# Nanobody substitutions against a ribosome hibernation promoting factor

The target is a ribosome hibernation promoting factor, or possibly one domain of it, from a candidate division Zixibacteria bacterium. The site lies mainly on its beta strands, with neighbouring loops and a helix at the margins.

Target sequence: MKVNITARHFDLTDELRARVEDEVEKLKRYFDHIISANAVLAVEGYRHMAEISVKVSRSTLTGTGESDQMQVSIEQAMDKLTGQLKKYKGKLKDRQQKQVSREKTTIPDLTKDDDITLDY

Starting nanobody: QVQLVESGGGLVQAGGSLRLSCAASGSISDISLMGWYRQAPGKQRELVAAITSSGWPMYADSVKGRFTISRDNAKNTVYLQMNSLKPGDTAVYYCNLVQPDGYSNDEYWGQGTQVTVSS

A model of the two together, with the target as the first chain:
Amino acid sequence: MKVNITARHFDLTDELRARVEDEVEKLKRYFDHIISANAVLAVEGYRHMAEISVKVSRSTLTGTGESDQMQVSIEQAMDKLTGQLKKYKGKLKDRQQKQVSREKTTIPDLTKDDDITLDY
Amino acid sequence: QVQLVESGGGLVQAGGSLRLSCAASGSISDISLMGWYRQAPGKQRELVAAITSSGWPMYADSVKGRFTISRDNAKNTVYLQMNSLKPGDTAVYYCNLVQPDGYSNDEYWGQGTQVTVSS
């Protein structure tokens, strides 16, 4: 999956870009309707910062990581982002169950899922 | 192209406060990284603070707990609240913005604003 990447104070190699894109692709194991993905990768001295975001329906989910190695910071960001996707998916299941129970006499279009957000 | 306009620098006594602002205009990406760098005479330019468009900040150790970076995406403006200023904070402060341009990244700098902290 293609990821738009902002990189500060280091050369964004094809290898690192491919690594980030591969990690984001793995998120489809948890949620297959990922619309877009962005990353901000920055290096300042020994600090390596990674912020990775995915857009799902009307929500944007964000994971962050900071360490002394960019690979570790990306892994931290992906772990947090994976946790947020699982939480988002659980909220969708809860909403679908409640909506079905309430609306056995009327049926809304569930493909228009624009009211679910995860705040952070 | 992006233009960065800084304001808020000046002369202040030690222990005082200043707030820097930097307004960005032009074609600004929603995944831009904005921040502040400083350079004292005879020293290398160093990071002070940076902030993503989602509001995630990074600070130099020397300013943690004293400085706060914030960002207003509707105005494309970044702020640096500088409290408990020390003479060692004296420098030219530069606004910085980095954003994607295809497979590379564009970096923009402001002209700088002088901050002078007297004892």
């Amino acid at each position: 999956m293609k990821v738009n990447i902002t990189a500060r104070h280091f050369d964004l190699t094809d290898e690192l870009r491919a690594r980030v894109e591969d990690e984001v692709e793995k998120l489809k194991r948890y949620f297959d309707h990922i619309i877009s993905a962005n990353a901000v990768l920055a290096v300042e001295g020994y600090r390596h910062m990674a912020e990775i975001s995915v857009k799902v329906s009307r929500s944007t989910l964000t994971g962050t990581g900071e360490s002394d190695q960019m690979q570790v910071s990306i892994e931290q960001a992906m772990d947090k982002l994976t946790g947020q996707l699982k939480k988002y998916k659980g909220k969708l299941k809860d909403r679908q169950q409640k909506q079905v129970s309430r609306e056995k006499t009327t049926i809304p279009d569930l493909t228009k899922d624009d009211d679910i957000t995860l705040d952070y | 192209q992006v233009q960065l306009v800084e304001s808020g620098g000046g002369l202040v006594q030690a222990g005082g406060s200043l707030r820097l602002s930097c307004a960005a205009s032009g074609s600004i990406s929603d995944i831009s990284l904005m921040g502040w760098y400083r350079q004292a005479p005879g020293k290398q330019r160093e990071l002070v603070a940076a902030i993503t468009s989602s509001g995630w900040p990074m600070y130099a150790d020397s300013v943690k707990g004293r400085f706060t970076i914030s960002r207003d995406n509707a105005k494309n403006t970044v702020y640096l609240q500088m409290n408990s200023l020390k003479p060692g904070d004296t420098a030219v402060y530069y606004c910085n913005l980095v954003q994607p341009d295809g497979y590379s990244n564009d970096e923009y700098w402001g002209q700088g604003t002088q901050v002078t902290v007297s004892s």

Numbering is sequential along each chain, not an antibody scheme. All structures and outcomes here are computed predictions rather than measurements. Each step modifies the incumbent, the best design so far, and is compared with it.

## Step 1: W56M

Problem: What does W56M do in the binder's CDR2 loop?

Solution: Predicted binding is essentially unchanged, so the incumbent stays. Tryptophan lies against target M49, A50, E51 and T64. Methionine keeps only M49 and T64, suggesting that the broad ring is dispensable.

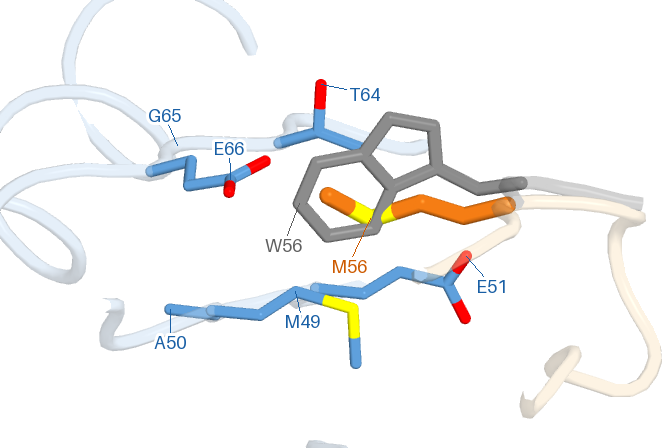
W56M near target M49, A50, E51 and T64, with the old side chain gray, the new one orange and target residues blue. Each close-up shows one of several predicted models, with close polar atoms joined by dashes; only those that persist from model to model count as bonds in the text.

## Step 2: Y59T/N105Q

Problem: How does Y59T in CDR2 fare together with N105Q in CDR3?

Solution: The pair is predicted to bind more tightly and becomes the incumbent. Both positions keep hydrogen bonds: the backbone of 59 to target R47, and 105 to the backbone of target A7. Glutamine gives up asparagine's packing against T6 and A7.

Elsewhere, binder L47 moves from target E44 to H9, binder I31 loses its backbone bond to T6, and binder Y37 stops resting against R8. These contacts do not explain the gain.

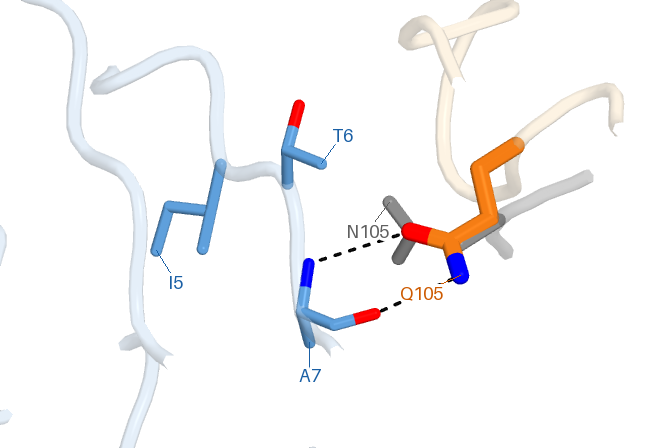
N105Q beside target I5, T6 and A7.

## Step 3: P100S

Problem: What happens when P100S removes a proline from CDR3?

Solution: The predicted effect is neutral, and proline stays. It only grazes target I5 and T6, and serine brushes these and N4. Neither side chain appears to contribute much.

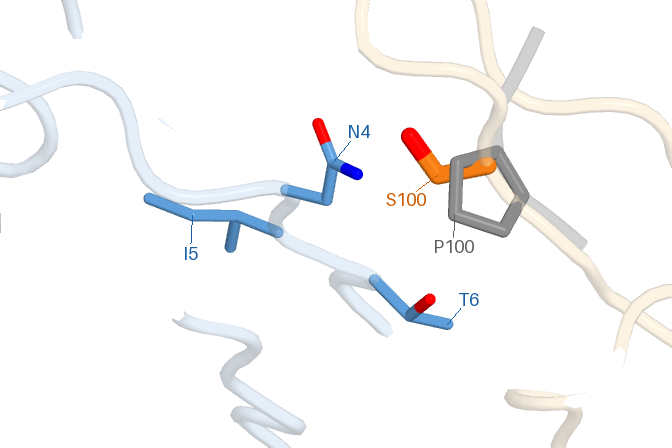
P100S beside target N4, I5 and T6.

## Step 4: L33V/T52V

Problem: What follows from L33V in CDR1 and T52V in CDR2?

Solution: Predicted binding is sharply reduced, and the pair is dropped. No reliable complex emerges, so the new contacts are unknown. Binder L33 rests on target R8 and V40, while T52 touches V40 and hydrogen-bonds to E51. Valine shortens the first side chain and removes the second's hydroxyl; either could be responsible.

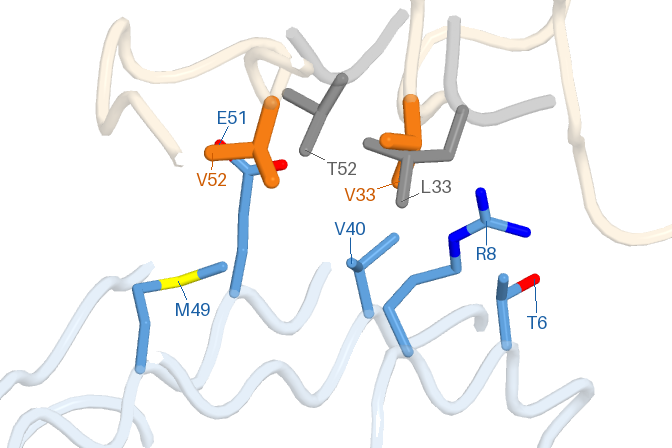
L33V/T52V near target R8, V40 and E51.

## Step 5: E107S

Problem: How does E107S, at the end of CDR3, affect the design?

Solution: The predicted effect is strongly negative, so glutamate stays. Binder E107 forms a salt bridge with target R8, which short, neutral serine cannot reproduce. The variant's placement becomes uncertain, suggesting that this charge pair anchors the interface.

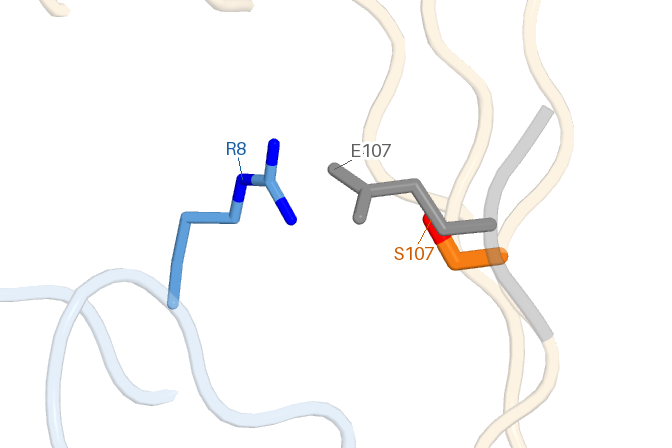
E107S beside target R8.

## Step 6: L33V/E107D

Problem: What if L33V accompanies E107D, shortening both side chains?

Solution: This variant is predicted to bind far more weakly and is discarded. It has no dependable docking position. Both original residues contact target R8. Aspartate keeps the charge but may not reach the arginine, although L33V could equally explain the loss.

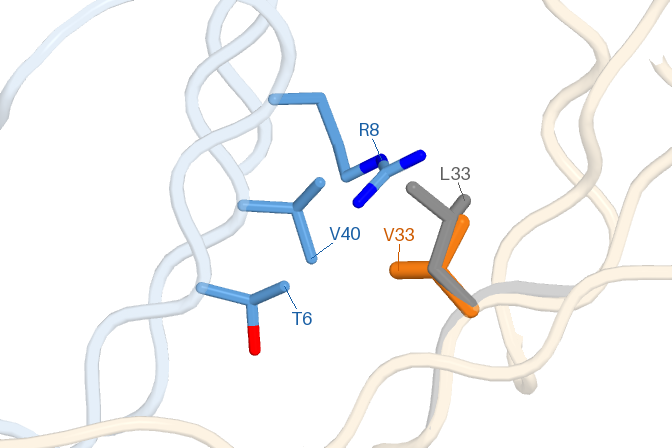
L33V near target T6, R8 and V40.

## Step 7: T52H

Problem: What does T52H do in CDR2?

Solution: Predicted binding is greatly reduced, and threonine is retained. Binder T52 fits against target V40 and E51, hydrogen-bonding to the latter. Histidine can also donate a hydrogen bond, but its ring is probably too bulky here, and the complex cannot be modelled with confidence.

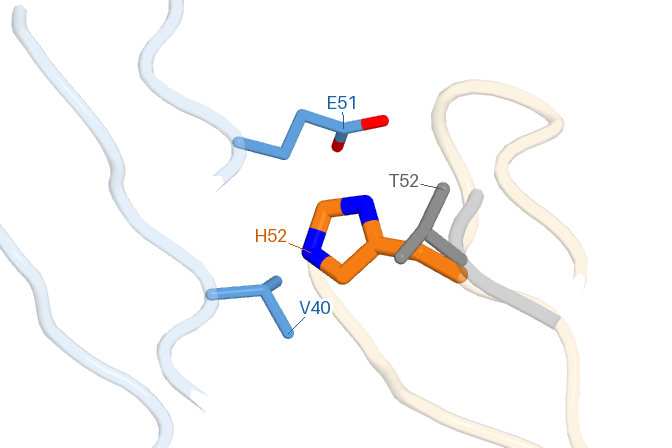
T52H overlaid on the earlier design's pose, near target V40 and E51.

## Step 8: L33K

Problem: How does the positive charge of L33K fare in CDR1?

Solution: The predicted effect is strongly negative, leaving the incumbent in place. No convincing complex forms. Leucine covers target R8 and V40, whereas lysine would put a positive charge beside the arginine and against a nonpolar side chain, both plausible penalties.

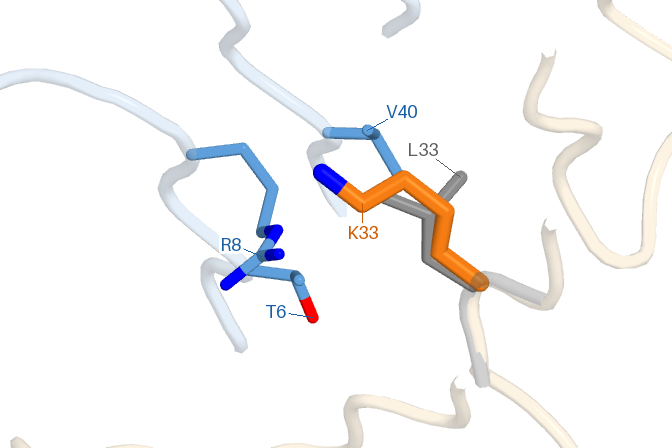
L33K overlaid on the earlier design's pose, near target T6, R8 and V40.

## Step 9: L33E/T59L/V98P

Problem: What comes of L33E/T59L/V98P, one substitution in each CDR?

Solution: The trio is predicted to bind much more weakly and is rejected. Its position on the target is unresolved. Glutamate might attract target R8 but suits V40 poorly. Proline may distort the backbone where binder V98 meets target T6 and R8. Leucine could in principle keep T59's backbone bond to target R47. The causes cannot be separated.

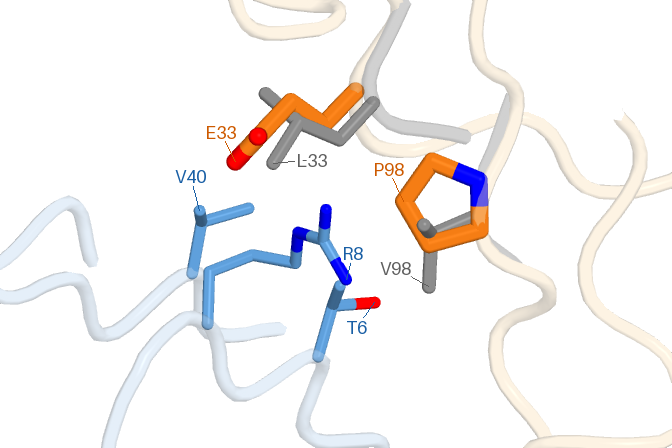
L33E and V98P overlaid on the earlier design's pose, near target T6, R8 and V40.

## Step 10: M58Y/N96Q

Problem: What happens when M58Y in CDR2 and N96Q in CDR3 enlarge both side chains?

Solution: Predicted binding is heavily reduced, so neither is kept. Binder M58 nestles against target A42 and M49, and N96 hydrogen-bonds to R8. Either a rigid ring or a longer amide might disturb this fit, but the modelled complex is too uncertain to tell.

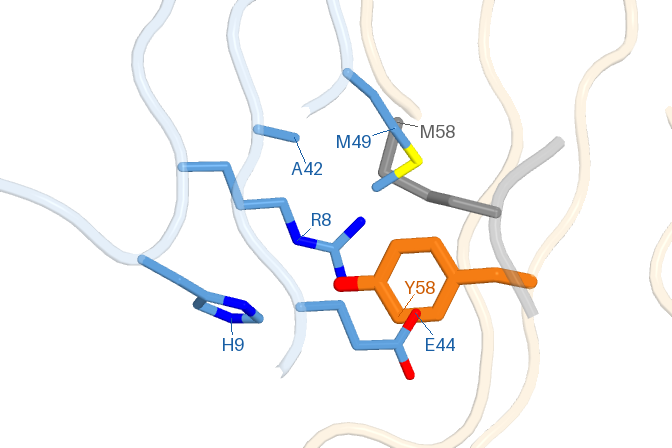
M58Y near target R8, A42, E44 and M49.

## Step 11: I31Q/N96S

Problem: What do I31Q in CDR1 and N96S in CDR3 do together?

Solution: Predicted binding is improved, giving a new incumbent. Isoleucine lies against the polar target residues N4 and N38. Glutamine leaves N4 but adds a hydrogen bond to N38, plausibly a better chemical match. Serine preserves the bond to target R8, and binder L47 regains target E44. Neither substitution can be credited alone.

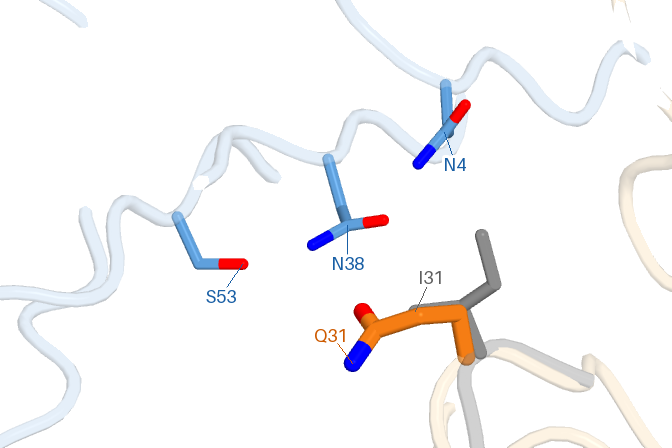
I31Q near target N4, N38 and S53.

## Step 12: G102E/Q105W

Problem: How does CDR3 respond to G102E/Q105W?

Solution: The predicted effect is strongly negative, and the incumbent stands. No trustworthy complex results. Binder G102 only skims target K2 and N4, but its flexibility may shape the loop. Tryptophan also replaces the amide that bonds to target A7's backbone with a bulky ring. Either change could do the damage.

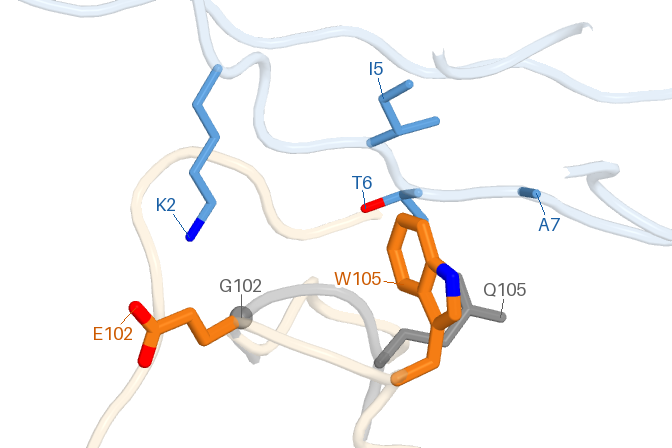
G102E/Q105W overlaid on the earlier design's pose, near target K2, I5, T6 and A7.

## Step 13: V98K/Y103W

Problem: What about V98K/Y103W, also in CDR3?

Solution: The pair is predicted to bind far more weakly and is set aside, with no settled docking position. Binder V98 touches target T6 and R8, so lysine risks repulsion. Binder Y103 leans on target K2 and bonds through its backbone to R17, an arrangement a larger ring might upset.

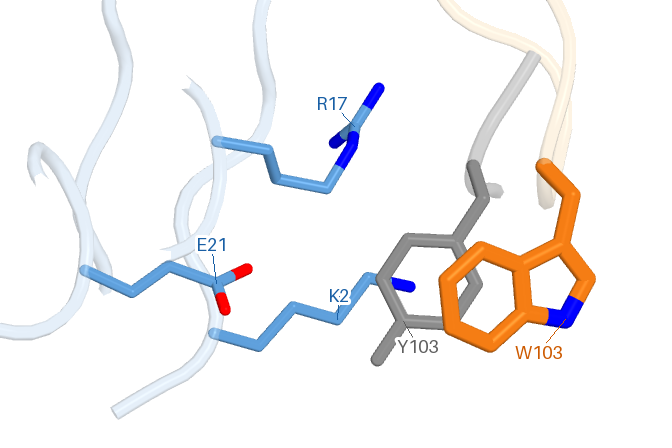
Y103W overlaid on the earlier design's pose, near target K2, R17 and E21.

## Step 14: M58Y

Problem: What does M58Y do on its own?

Solution: Predicted binding is again sharply reduced, so methionine stays. Tyrosine alone leaves the complex ill-defined, perhaps because its ring cannot fit where methionine meets target A42 and M49. It could therefore account for step 10, leaving the effect of N96Q unknown.

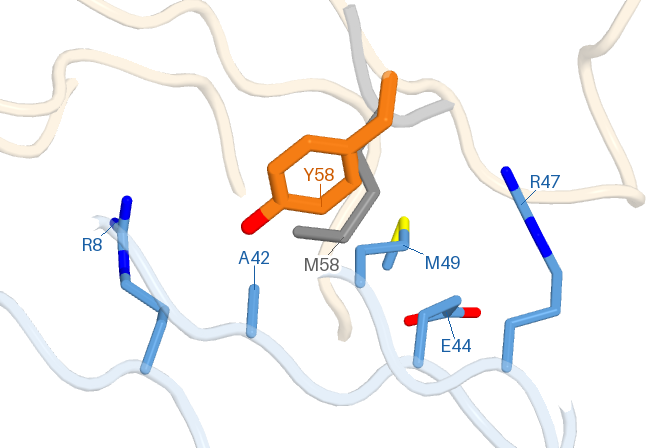
M58Y near target A42, E44, R47 and M49.

## Step 15: L33F/W56M/M58L

Problem: How does L33F in CDR1 combine with W56M/M58L in CDR2?

Solution: The predicted effect is positive, and all three enter the incumbent. Phenylalanine keeps leucine's contacts with target R8 and V40 and extends to A42 and M49. Position 58 leaves those last residues for target E44, so the ring may fill vacated space.

Binder M56 again keeps target M49 and T64 while losing A50 and E51, and binder Q31 loses its hydrogen bond to N38. W56M was neutral earlier, which points toward the other substitutions without isolating either.

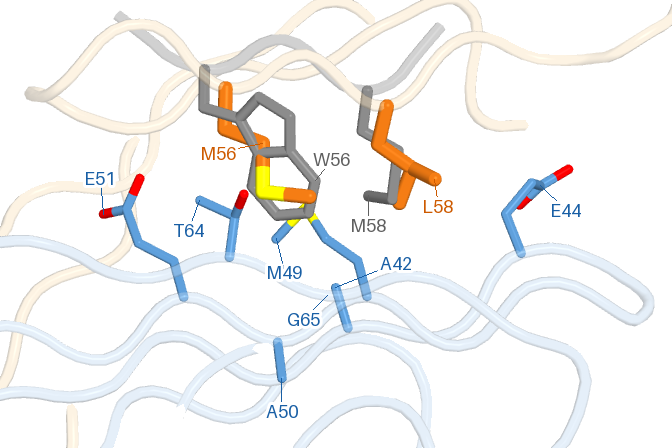
W56M and M58L near target A42, E44, M49 and T64.

## Step 16: L58E/G102S

Problem: What follows from L58E in CDR2 with G102S in CDR3?

Solution: The variant is predicted to bind much more weakly and is not kept. Its placement is unreliable. Binder L58 lies against target E44, so glutamate would bring like charges together. Serine may also restrict the loop at G102, which now only brushes target N4.

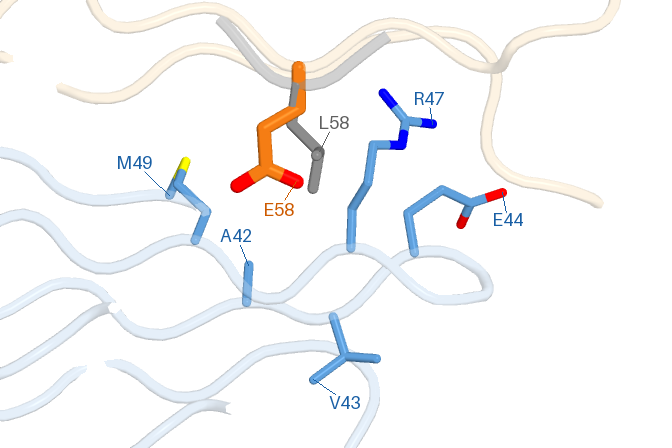
L58E overlaid on the earlier design's pose, near target A42, E44, R47 and M49.

## Step 17: L58K/G102H

Problem: And what of L58K/G102H at the same positions?

Solution: Predicted binding is greatly reduced, and the incumbent remains. Lysine might pair with target E44, yet no credible complex appears. Position 58 may need a nonpolar side chain of moderate size. Alternatively, glycine may be important at 102, since every variant replacing it fares badly, though always alongside another substitution.

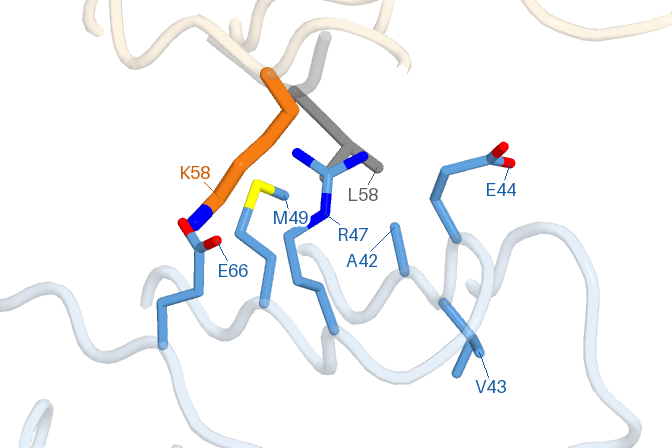
L58K overlaid on the earlier design's pose, near target E44, R47, M49 and E66.

## Step 18: S53P

Problem: What does S53P do in the binder's CDR2?

Solution: It is predicted to bind more tightly and becomes the incumbent. Serine has no consistent target contact, whereas proline sits against target V40. Binder T52 shifts from V40 to M49, and binder S54 gains a backbone hydrogen bond to E51. Proline probably supplies nonpolar surface while holding the loop in a useful shape.

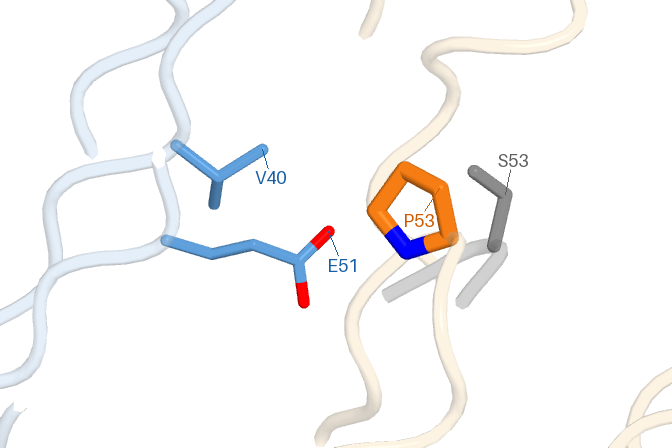
S53P beside target V40 and E51.

## Step 19: S104G

Problem: What happens when S104G removes a side chain from CDR3?

Solution: Predicted binding is about the same, so serine stays. Both residues make only glancing contact with target I5, suggesting that the hydroxyl adds little.

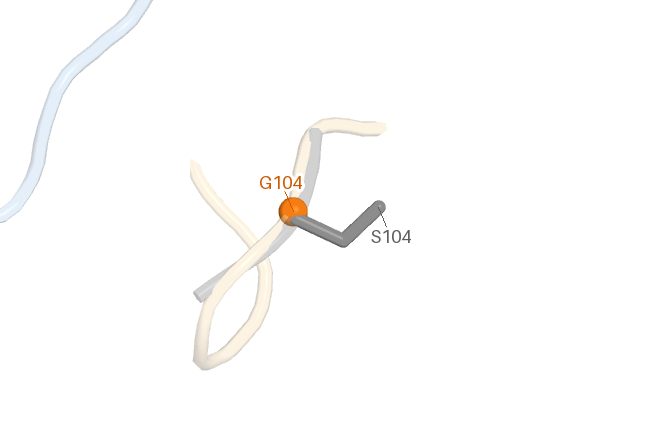
S104G, with no target residue close enough to be drawn.

## The resulting design

The best design overall comes from step 18 and carries I31Q/L33F/S53P/W56M/M58L/Y59T/N96S/N105Q. It is predicted to bind far more tightly than the starting nanobody, with a confidently modelled interface.

Final nanobody: QVQLVESGGGLVQAGGSLRLSCAASGSISDQSFMGWYRQAPGKQRELVAAITPSGMPLTADSVKGRFTISRDNAKNTVYLQMNSLKPGDTAVYYCSLVQPDGYSQDEYWGQGTQVTVSS

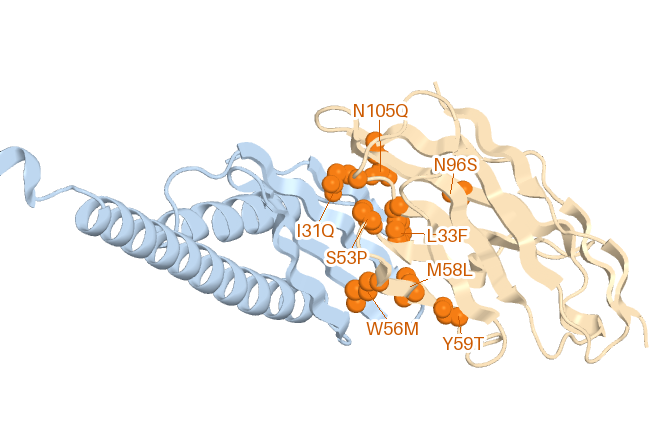
The final complex, with the target pale blue, the binder pale orange and side chains that differ from the start as orange spheres.

## What this target wants

The predictions favor a binder that surrounds target R8, with a salt bridge from E107, hydrogen bonds from Y37 and S96, and nonpolar contact from F33 and V98.

Across target V40, A42 and M49, they favor close nonpolar packing from binder F33, P53 and M56, with L58 alongside at target E44. Small hydroxyl-bearing residues at binder 52 and 54 suit target E51, and an amide at 105 suits the backbone of target A7. Binder positions 100 and 104 tolerate the small replacements tried.

The clearest things to avoid, by prediction, are serine at binder 107, lysine at 33, histidine at 52 and tyrosine at 58. Evidence from combined substitutions also argues, less firmly, against shortening 33, charging 58, or replacing V98 or G102.